Engineer: How does a small helical binder fit a surface where exposed leucines lie between acidic loop residues and a pair of arginines? That is the problem posed by our target, a DUF4258 domain-containing protein from Streptomyces.

The target sequence is: MSEWRFLRTPHTIDQIAGLPVEARLPALELIDALETDPYAITAPYGEDDGLTRAASFSDWGTMVILCNPITKRITLLAVVWTG

The starting minibinder is: SEKNKVADIAADAIERNADKKEFRKVIRMAVKMLKKHGRTGRADAIEKAIKQDLDHETLKDILIVAYLKLKQLSN

Co-folded model of the target and the binder:
Amino acid sequence: MSEWRFLRTPHTIDQIAGLPVEARLPALELIDALETDPYAITAPYGEDDGLTRAASFSDWGTMVILCNPITKRITLLAVVWTG
Amino acid sequence: SEKNKVADIAADAIERNADKKEFRKVIRMAVKMLKKHGRTGRADAIEKAIKQDLDHETLKDILIVAYLKLKQLSN
């Protein structure tokens, strides 16, 4: 059984660095938690296709991700600010 | 059908391990098809993401997922 892998690219790093300081550690902790089972801690982003999902990491932000069940990889699509 | 043609193009590009330029082109084709079938919100998120300078591995994963989304339209 393999864990999921969150693709940590320069784009991912730049998006996290753009967050308020107090949001950065929660965002990184969410990324780590997603690698265990993204479906346990996310909800569908819009219509549930099992592929595009969202999870909140603080009162200020939500991640929108792609879950690839073939490769077991997670791609960050966007960090969404609600505040 | 046009949706099946786009899905076939995506599968072929994935199988050949095509370059980033071709991956972006095929992802854009898939996005247009998803929008045509009423999946605009999810397609927009993908379209926005690929405008960034993404590496080959990331683009391939996005294309694989776009392919899966296209296959869902026919089920």
């Amino acid at each position: 059984m393999s864990e999921w892998r969150f693709l940590r690219t320069p784009h991912t790093i730049d998006q996290i660095a753009g967050l308020p300081v107090e949001a950065r550690l929660p965002a990184l902790e969410l990324i780590d938690a997603l690698e265990t089972d993204p479906y346990a801690i996310t909800a569908p982003y819009g219509e549930d296709d099992g592929l595009t999902r969202a999870a909140s990491f603080s009162d200020w932000g939500t991640m929108v991700i792609l879950c690839n069940p073939i490769t077991k990889r997670i791609t960050l699509l966007a960090v969404v600010w609600t505040g | 059908s046009e949706k099946n043609k786009v899905a076939d193009i995506a599968a072929d590009a994935i199988e050949r391990n095509a370059d980033k330029k071709e991956f972006r082109k095929v992802i854009r084709m898939a996005v247009k098809m998803l929008k045509k079938h009423g999946r605009t919100g999810r397609a927009d998120a993908i379209e926005k993401a690929i405008k960034q300078d993404l590496d080959h591995e990331t683009l391939k994963d996005i294309l694989i997922v776009a392919y899966l989304k296209l296959k869902q339209l026919s089920n």

Analyst: It has to cover nonpolar side chains while giving nearby polar groups suitable partners. All structures and binding effects here come from computation, not measurement. Each candidate carries replacements in the binder and is compared with the template, the best design so far.

Engineer: What does Ile46Met + Glu57Tyr + Val65Met do?

Analyst: Ile46 grazes target Leu66 and Leu77, Glu57 forms salt bridges with target Arg5 and Arg73, and Val65 rests against target Leu51, Leu66 and Asn68. The combination is predicted to diminish binding sharply. No reliable pose emerges. Lost charge pairing or crowding could be responsible.

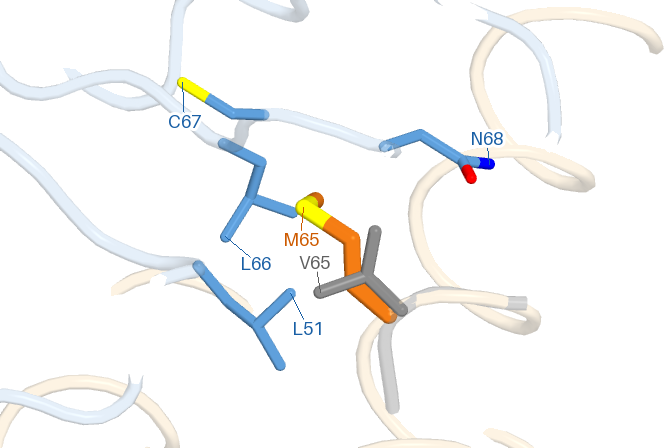
Val65Met is overlaid on the template's pose near target Leu51, Leu66 and Asn68, with the old side chain gray, the new one orange and target residues blue. Each close-up shows one of several predicted models, with close polar atoms joined by dashes; the text counts only contacts that most of the models share.

Engineer: And Gln52Thr + Asp55Lys + Asp61Thr?

Analyst: In a binder loop, Gln52 hydrogen-bonds to target His11 and Asp55 brushes target Thr9. On helix 4, Asp61 hydrogen-bonds to target Asn68 and Thr71 and pairs with target Arg73. The modelled interface deteriorates badly, leaving no dependable pose. Several polar contacts are at stake, so no single replacement takes the blame.

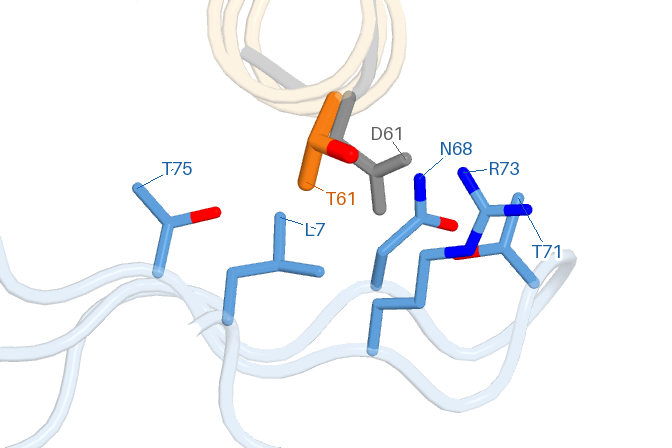
Asp61Thr is overlaid on the template's pose beside target Asn68, Thr71 and Arg73.

Engineer: How does Arg39Asn + Gln72His fare?

Analyst: Loop residue Arg39 forms a salt bridge with target Glu47, while Gln72 on helix 4 hydrogen-bonds to the backbone of target Asp49. Predicted binding diminishes greatly. The binder's placement becomes uncertain, perhaps because its hold on that acidic loop loosens.

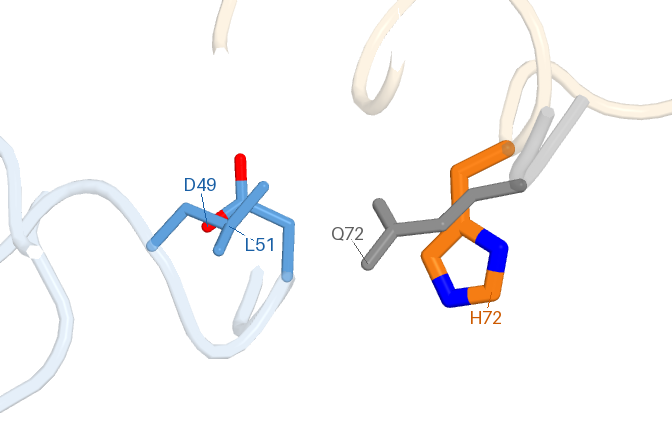
Gln72His is shown with target Asp49 and Leu51.

Engineer: What about Arg42Leu + Ile46Ala + Ile64Val?

Analyst: Arg42 on helix 3 pairs with target Glu47 and Asp49, Ile46 skims target Leu66 and Leu77, and Ile64 lies against target Asn68 and Ile70. The modelled interface deteriorates severely, with no trustworthy pose. Removing a charge while shrinking two nonpolar side chains may cost both attraction and fit.

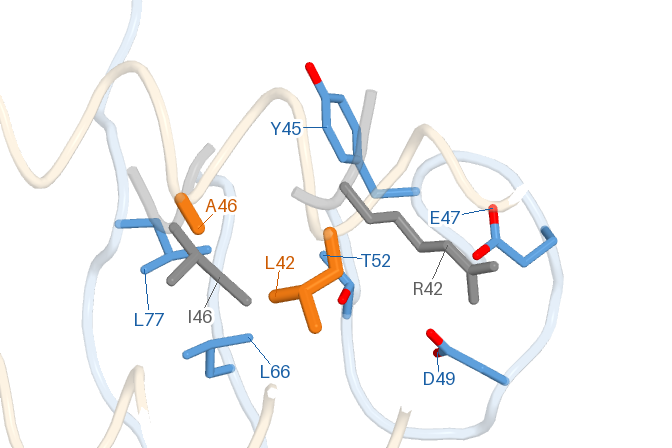
Arg42Leu + Ile46Ala appears with target Glu47, Asp49, Leu66 and Leu77.

Engineer: What happens with Asp61Leu alone?

Analyst: Asp61 links target Asn68, Thr71 and Arg73. This replacement is predicted to diminish binding greatly, and no clear pose remains. Leucine has a similar branched shape but no charge or side-chain hydrogen bonds, which suggests that the polar chemistry matters here.

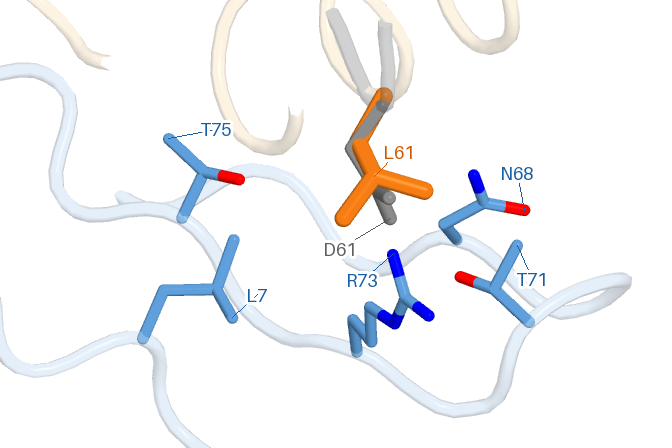
Asp61Leu is laid onto the template's pose near target Asn68, Thr71 and Arg73.

Engineer: And Lys20Pro + Asp61Glu + Val65Ala?

Analyst: Lys20 on helix 2 has no lasting target contact, Asp61 holds its polar network, and Val65 covers target Leu51 and Leu66. The modelled interface deteriorates, and the pose is unresolved. Glutamate keeps the charge but may reach too far, alanine may leave a gap, and proline may disturb the helix.

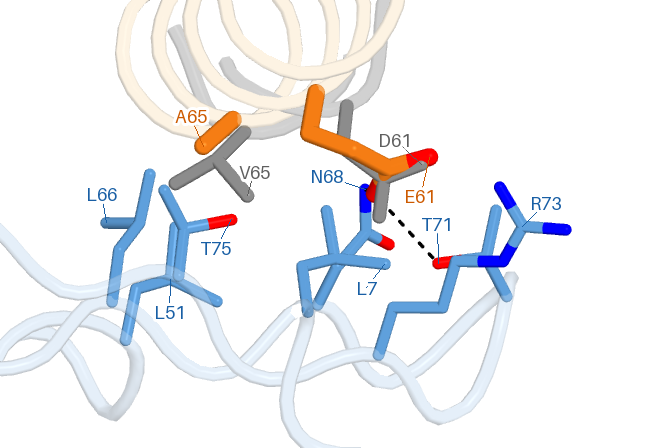
Asp61Glu + Val65Ala is drawn with target Leu51, Leu66, Asn68 and Arg73.

Engineer: What does Ile46Tyr do?

Analyst: Ile46, on helix 3, only just reaches target Leu66 and Leu77. Binding is predicted to diminish steeply. There is no reliable pose to inspect, but a bulky ring with a hydroxyl may not fit beside those leucines.

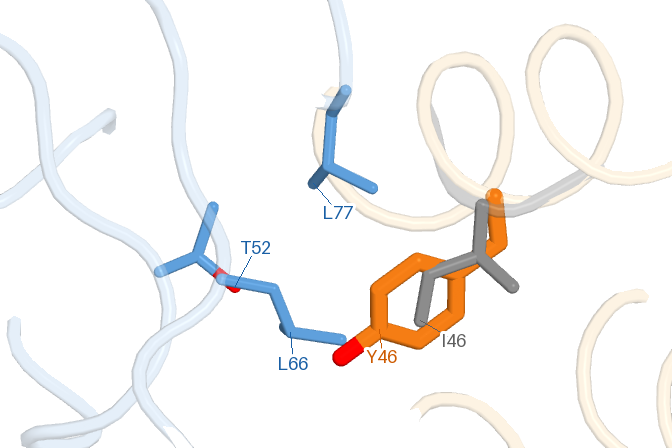
Ile46Tyr is shown with target Thr52, Leu66 and Leu77.

Engineer: How about Leu54Phe?

Analyst: Loop residue Leu54 leans on target His11. The replacement is predicted to boost binding greatly, and this candidate becomes the template. Phe54 still meets His11, possibly with a better fit between two flat rings. Elsewhere, binder Ala45 gains contact with target Tyr45 and binder Ile46 settles against target Leu66, while binder Arg42 loses its salt bridge to target Asp49 and its contact with Thr52. Some benefit may therefore come from a shift in seating.

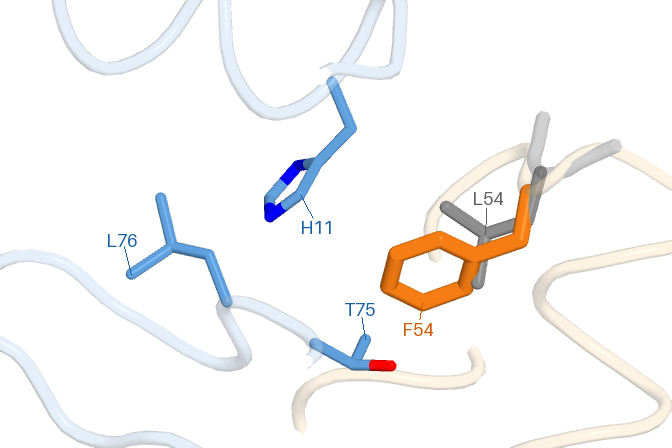
Leu54Phe is shown with target His11, Thr75 and Leu76.

Engineer: What comes of Asp8Glu + Phe54Leu + Val65Leu?

Analyst: Asp8 on helix 1 has no steady partner on the target, Phe54 meets target His11, and Val65 sits against target Leu51, Leu66 and Asn68. The modelled interface deteriorates sharply and has no settled pose. Undoing Phe54 probably contributes, and leucine may be too large at 65.

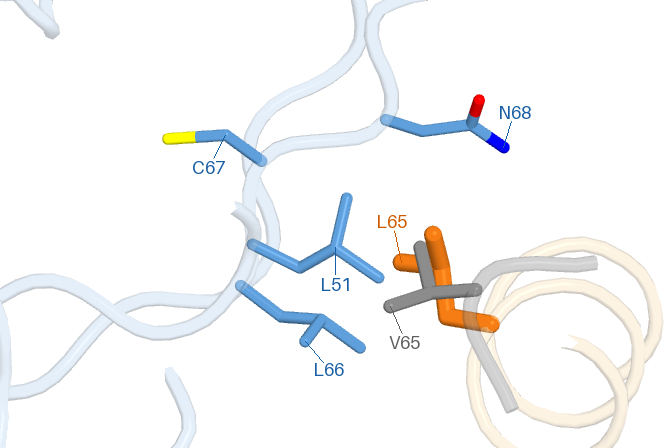
Val65Leu appears beside target Leu51, Leu66 and Asn68.

Engineer: And Ile46Val?

Analyst: In this template Ile46 presses against target Leu66. The replacement is predicted to diminish binding greatly. Val46 makes no stable target contact, and binder Ala45 leaves target Tyr45, although binder Gln72 gains contact with target Asp49. Together with the tyrosine result, this suggests a narrow size preference, where even one carbon fewer matters.

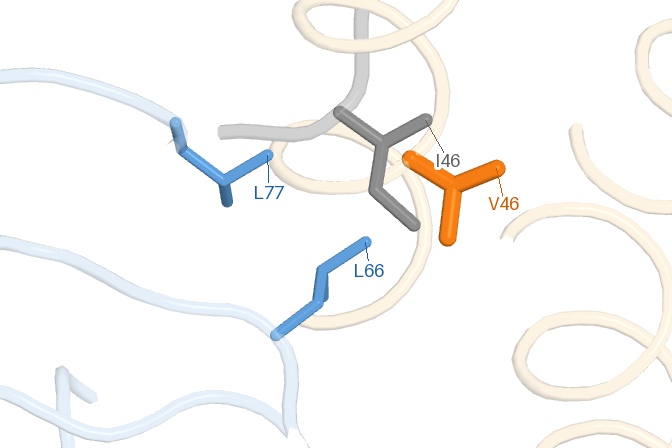
Ile46Val is drawn with target Leu66 and Leu77.

Engineer: What does Asp61Thr do by itself?

Analyst: Asp61 hydrogen-bonds to target Asn68 and Thr71 and forms a salt bridge with target Arg73. The modelled interface deteriorates severely, with no credible pose. Threonine is polar, but its neutral hydroxyl apparently cannot stand in for a carboxylate serving several partners.

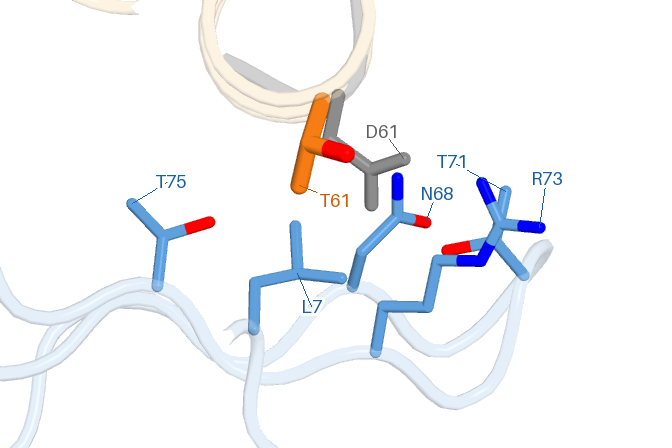
Asp61Thr is superimposed on the template's pose with target Asn68, Thr71 and Arg73.

Engineer: How does Val65Ile fare?

Analyst: Val65, on helix 4, nestles among target Leu51, Leu66 and Asn68. Predicted binding diminishes sharply. Ile65 touches the same three residues, but binder Arg39, Ala45 and Ile46 lose their packing against target Glu47, Tyr45 and Leu66, respectively, even as binder Arg42 gains contacts. The extra carbon may wedge the binder into a less favorable position.

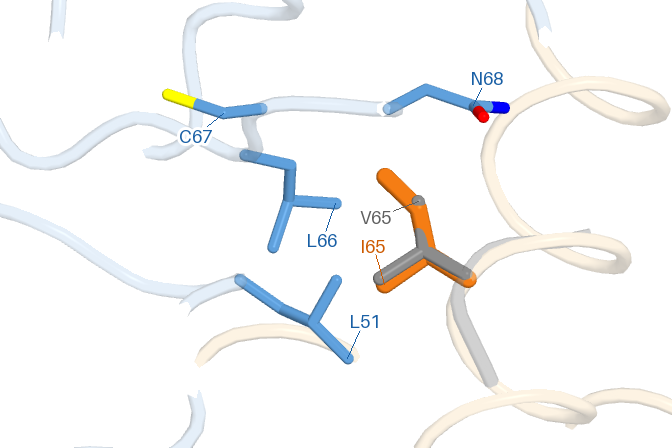
Val65Ile is shown among target Leu51, Leu66 and Asn68.

Engineer: What about Gln52Phe + Val65Lys + Lys69Asp?

Analyst: Gln52 hydrogen-bonds to target His11, and Val65 covers the target's leucines. Lys69 on helix 4 pairs with target Asp49, hydrogen-bonds to Thr52 and touches Leu51. The modelled interface deteriorates drastically, and no pose is convincing. Plausible causes include burying a charge at 65 and facing the acidic loop with another acid.

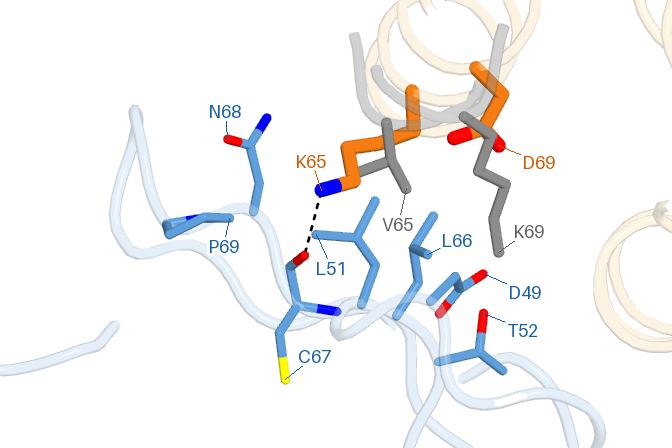
Val65Lys + Lys69Asp appears with target Asp49, Leu51, Thr52 and Leu66.

Engineer: And Gln52Ile + Lys69Ile?

Analyst: Both original residues make polar contacts, Gln52 with target His11 and Lys69 with target Asp49 and Thr52. The pair is predicted to diminish binding greatly, leaving the placement uncertain. Isoleucine cannot make those bonds, and its branching may fit poorly, but the two effects cannot be separated.

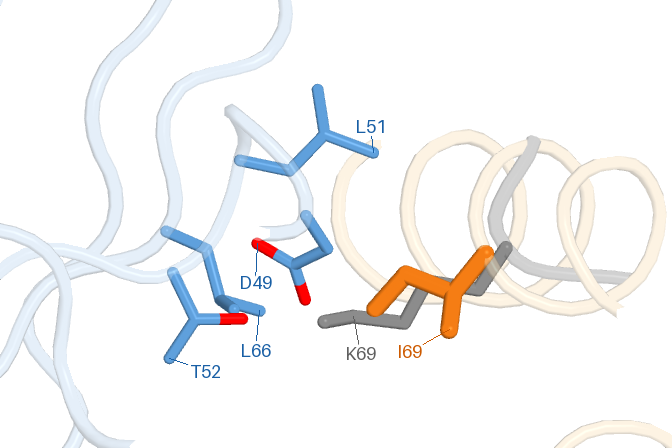
Lys69Ile is drawn with target Asp49, Leu51 and Thr52.

Engineer: What happens with Arg42Pro + Phe54Leu + Ser74Pro?

Analyst: Arg42 pairs with target Glu47 and touches Asp49, Phe54 rests on target His11, and Ser74 in the binder's tail has no regular target contact. The modelled interface improves, making this the template. Pro42 lies against target Tyr45, Gly46 and Thr52, Leu54 keeps the His11 contact, and Pro74 remains unengaged. Binder Ile46 gains target Leu77, while binder Ala45 and Thr58 lose target Tyr45 and Leu7. Proline's compact ring may suit both this surface and the early part of helix 3, offsetting the loss of Phe54, though no candidate isolates it.

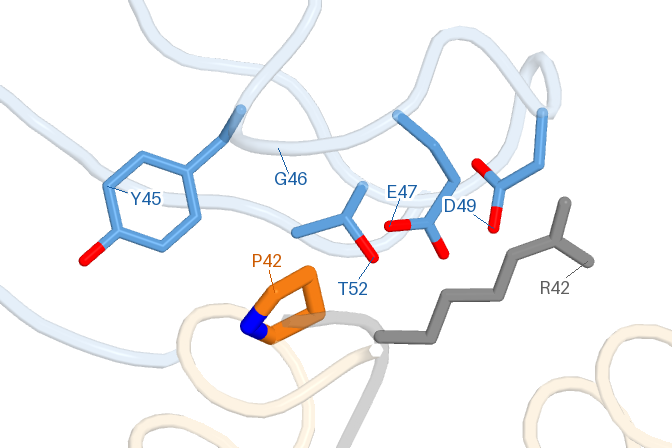
Arg42Pro is shown with target Tyr45, Gly46, Glu47, Asp49 and Thr52.

Engineer: How about Pro42Tyr + Leu54Asn + Glu57Phe?

Analyst: Pro42 sits on target Tyr45, Gly46 and Thr52, Leu54 meets target His11, and Glu57 pairs with target Arg5 and Arg73. Binding is predicted to diminish steeply, with no dependable pose. Bulk at 42, polarity at 54 and lost charge at 57 could each contribute.

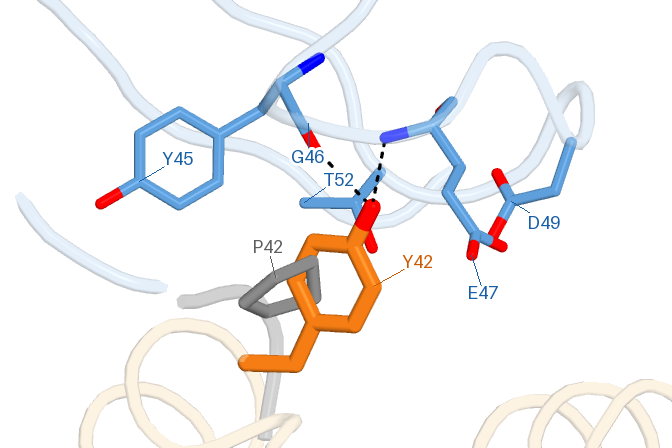
Pro42Tyr appears beside target Tyr45, Gly46 and Thr52.

Engineer: What does Met33Ile + Lys60Phe do?

Analyst: Neither Met33 on helix 2 nor Lys60 on helix 4 consistently touches the target. The pair is predicted to boost binding, and both enter the template. Ile33 makes no steady contact, and Phe60 only brushes target Arg73. Binder Glu57 gains target Leu7, while binder Ile46 and Leu68 lose target Leu66 and Ile70. These contacts do not readily explain the gain, although removing a positive charge near Arg73 might help.

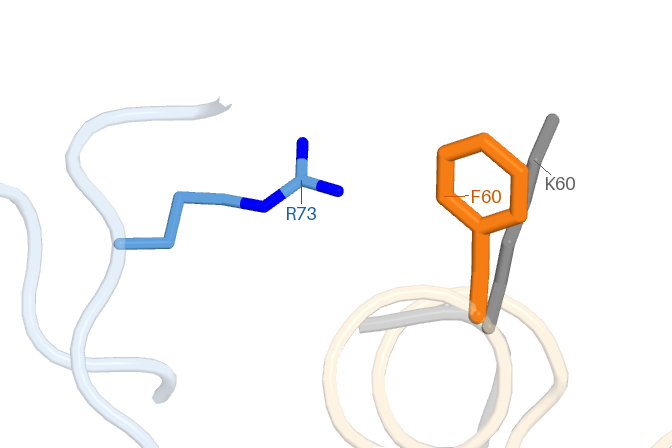
Lys60Phe is drawn with target Arg73.

Engineer: And Ala49Met?

Analyst: Ala49 on helix 3 sits against target Leu77. The modelled interface deteriorates. Met49 reaches target His11 as well as Leu77, but binder Asp61 loses its hydrogen bond to target Asn68, and binder Ile62 parts from target Thr75. The longer side chain may gain its contact by displacing helix 4.

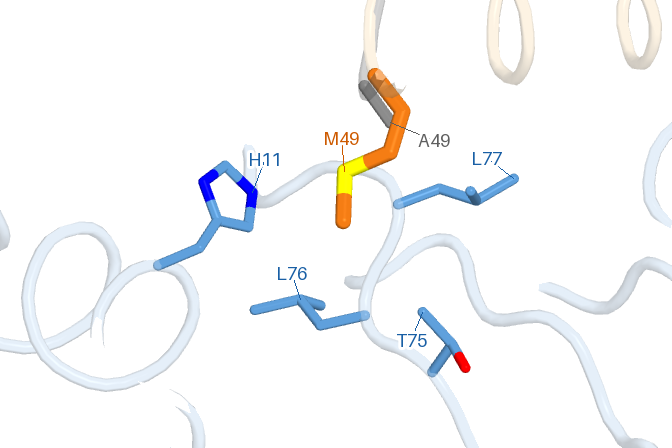
Ala49Met is shown with target His11, Thr75 and Leu77.

Engineer: How does Arg39Tyr + Pro42Ala + Lys69Met fare?

Analyst: Arg39 pairs with target Glu47, Pro42 covers target Tyr45, Gly46 and Thr52, and Lys69 now bridges target Glu47 and Asp49. Predicted binding is essentially unchanged, so the template stays. Tyr39 lies against target Glu47 and Asp49, Ala42 against Thr52, and Met69 against Leu51, which binder Leu68 no longer touches. The backbones of binder Thr40 and Gly41 gain hydrogen bonds to target Glu47, which may compensate for the missing salt bridges.

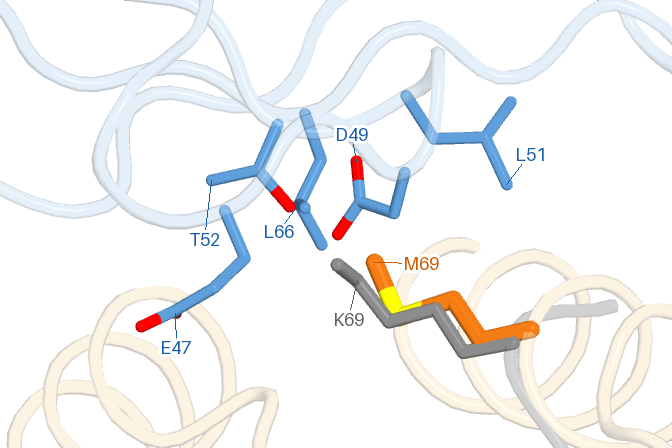
Lys69Met appears with target Glu47, Asp49, Leu51 and Thr52.

Engineer: Which design comes out best overall?

Analyst: It is the one carrying Met33Ile + Arg42Pro + Lys60Phe + Ser74Pro, with position 54 back at leucine. Together these replacements are predicted to boost binding greatly over the start, and the modelled pose is well defined.

Its sequence is: SEKNKVADIAADAIERNADKKEFRKVIRMAVKILKKHGRTGPADAIEKAIKQDLDHETLFDILIVAYLKLKQLPN

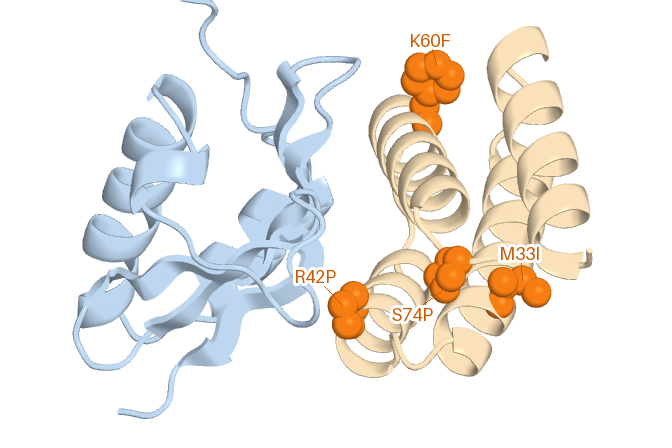
The whole final complex is shown with the target pale blue, the binder pale orange and side chains that differ from the start as orange spheres.

Engineer: So what does this target want from a binder?

Analyst: The predictions favor a closely fitted helix 4, with aspartate at 61 for target Asn68, Thr71 and Arg73, and valine at 65 for target Leu51 and Leu66. Binder Ile62, Ile64 and Leu68 supply the surrounding nonpolar contacts. Binder Glu57 facing the target's arginines and Gln52 beside target His11 look worth keeping, though they change only in combinations.

On helix 3, the predictions favor isoleucine at 46, a small residue at 49 and, less certainly, a compact one at 42. Position 54 suits a hydrophobic side chain against target His11. Phenylalanine beats leucine in the direct comparison but is untested alongside Pro42. The target's acidic loop accepts positive charges at binder positions 39 and 69, though packing and backbone hydrogen bonds can apparently substitute.

The predictions argue against neutral replacements at 61, resizing 46 or 65, adding bulk at 49 and probably placing an acid at 69. At this site, an added contact appears to be worthwhile only if the rest of the binder stays well seated.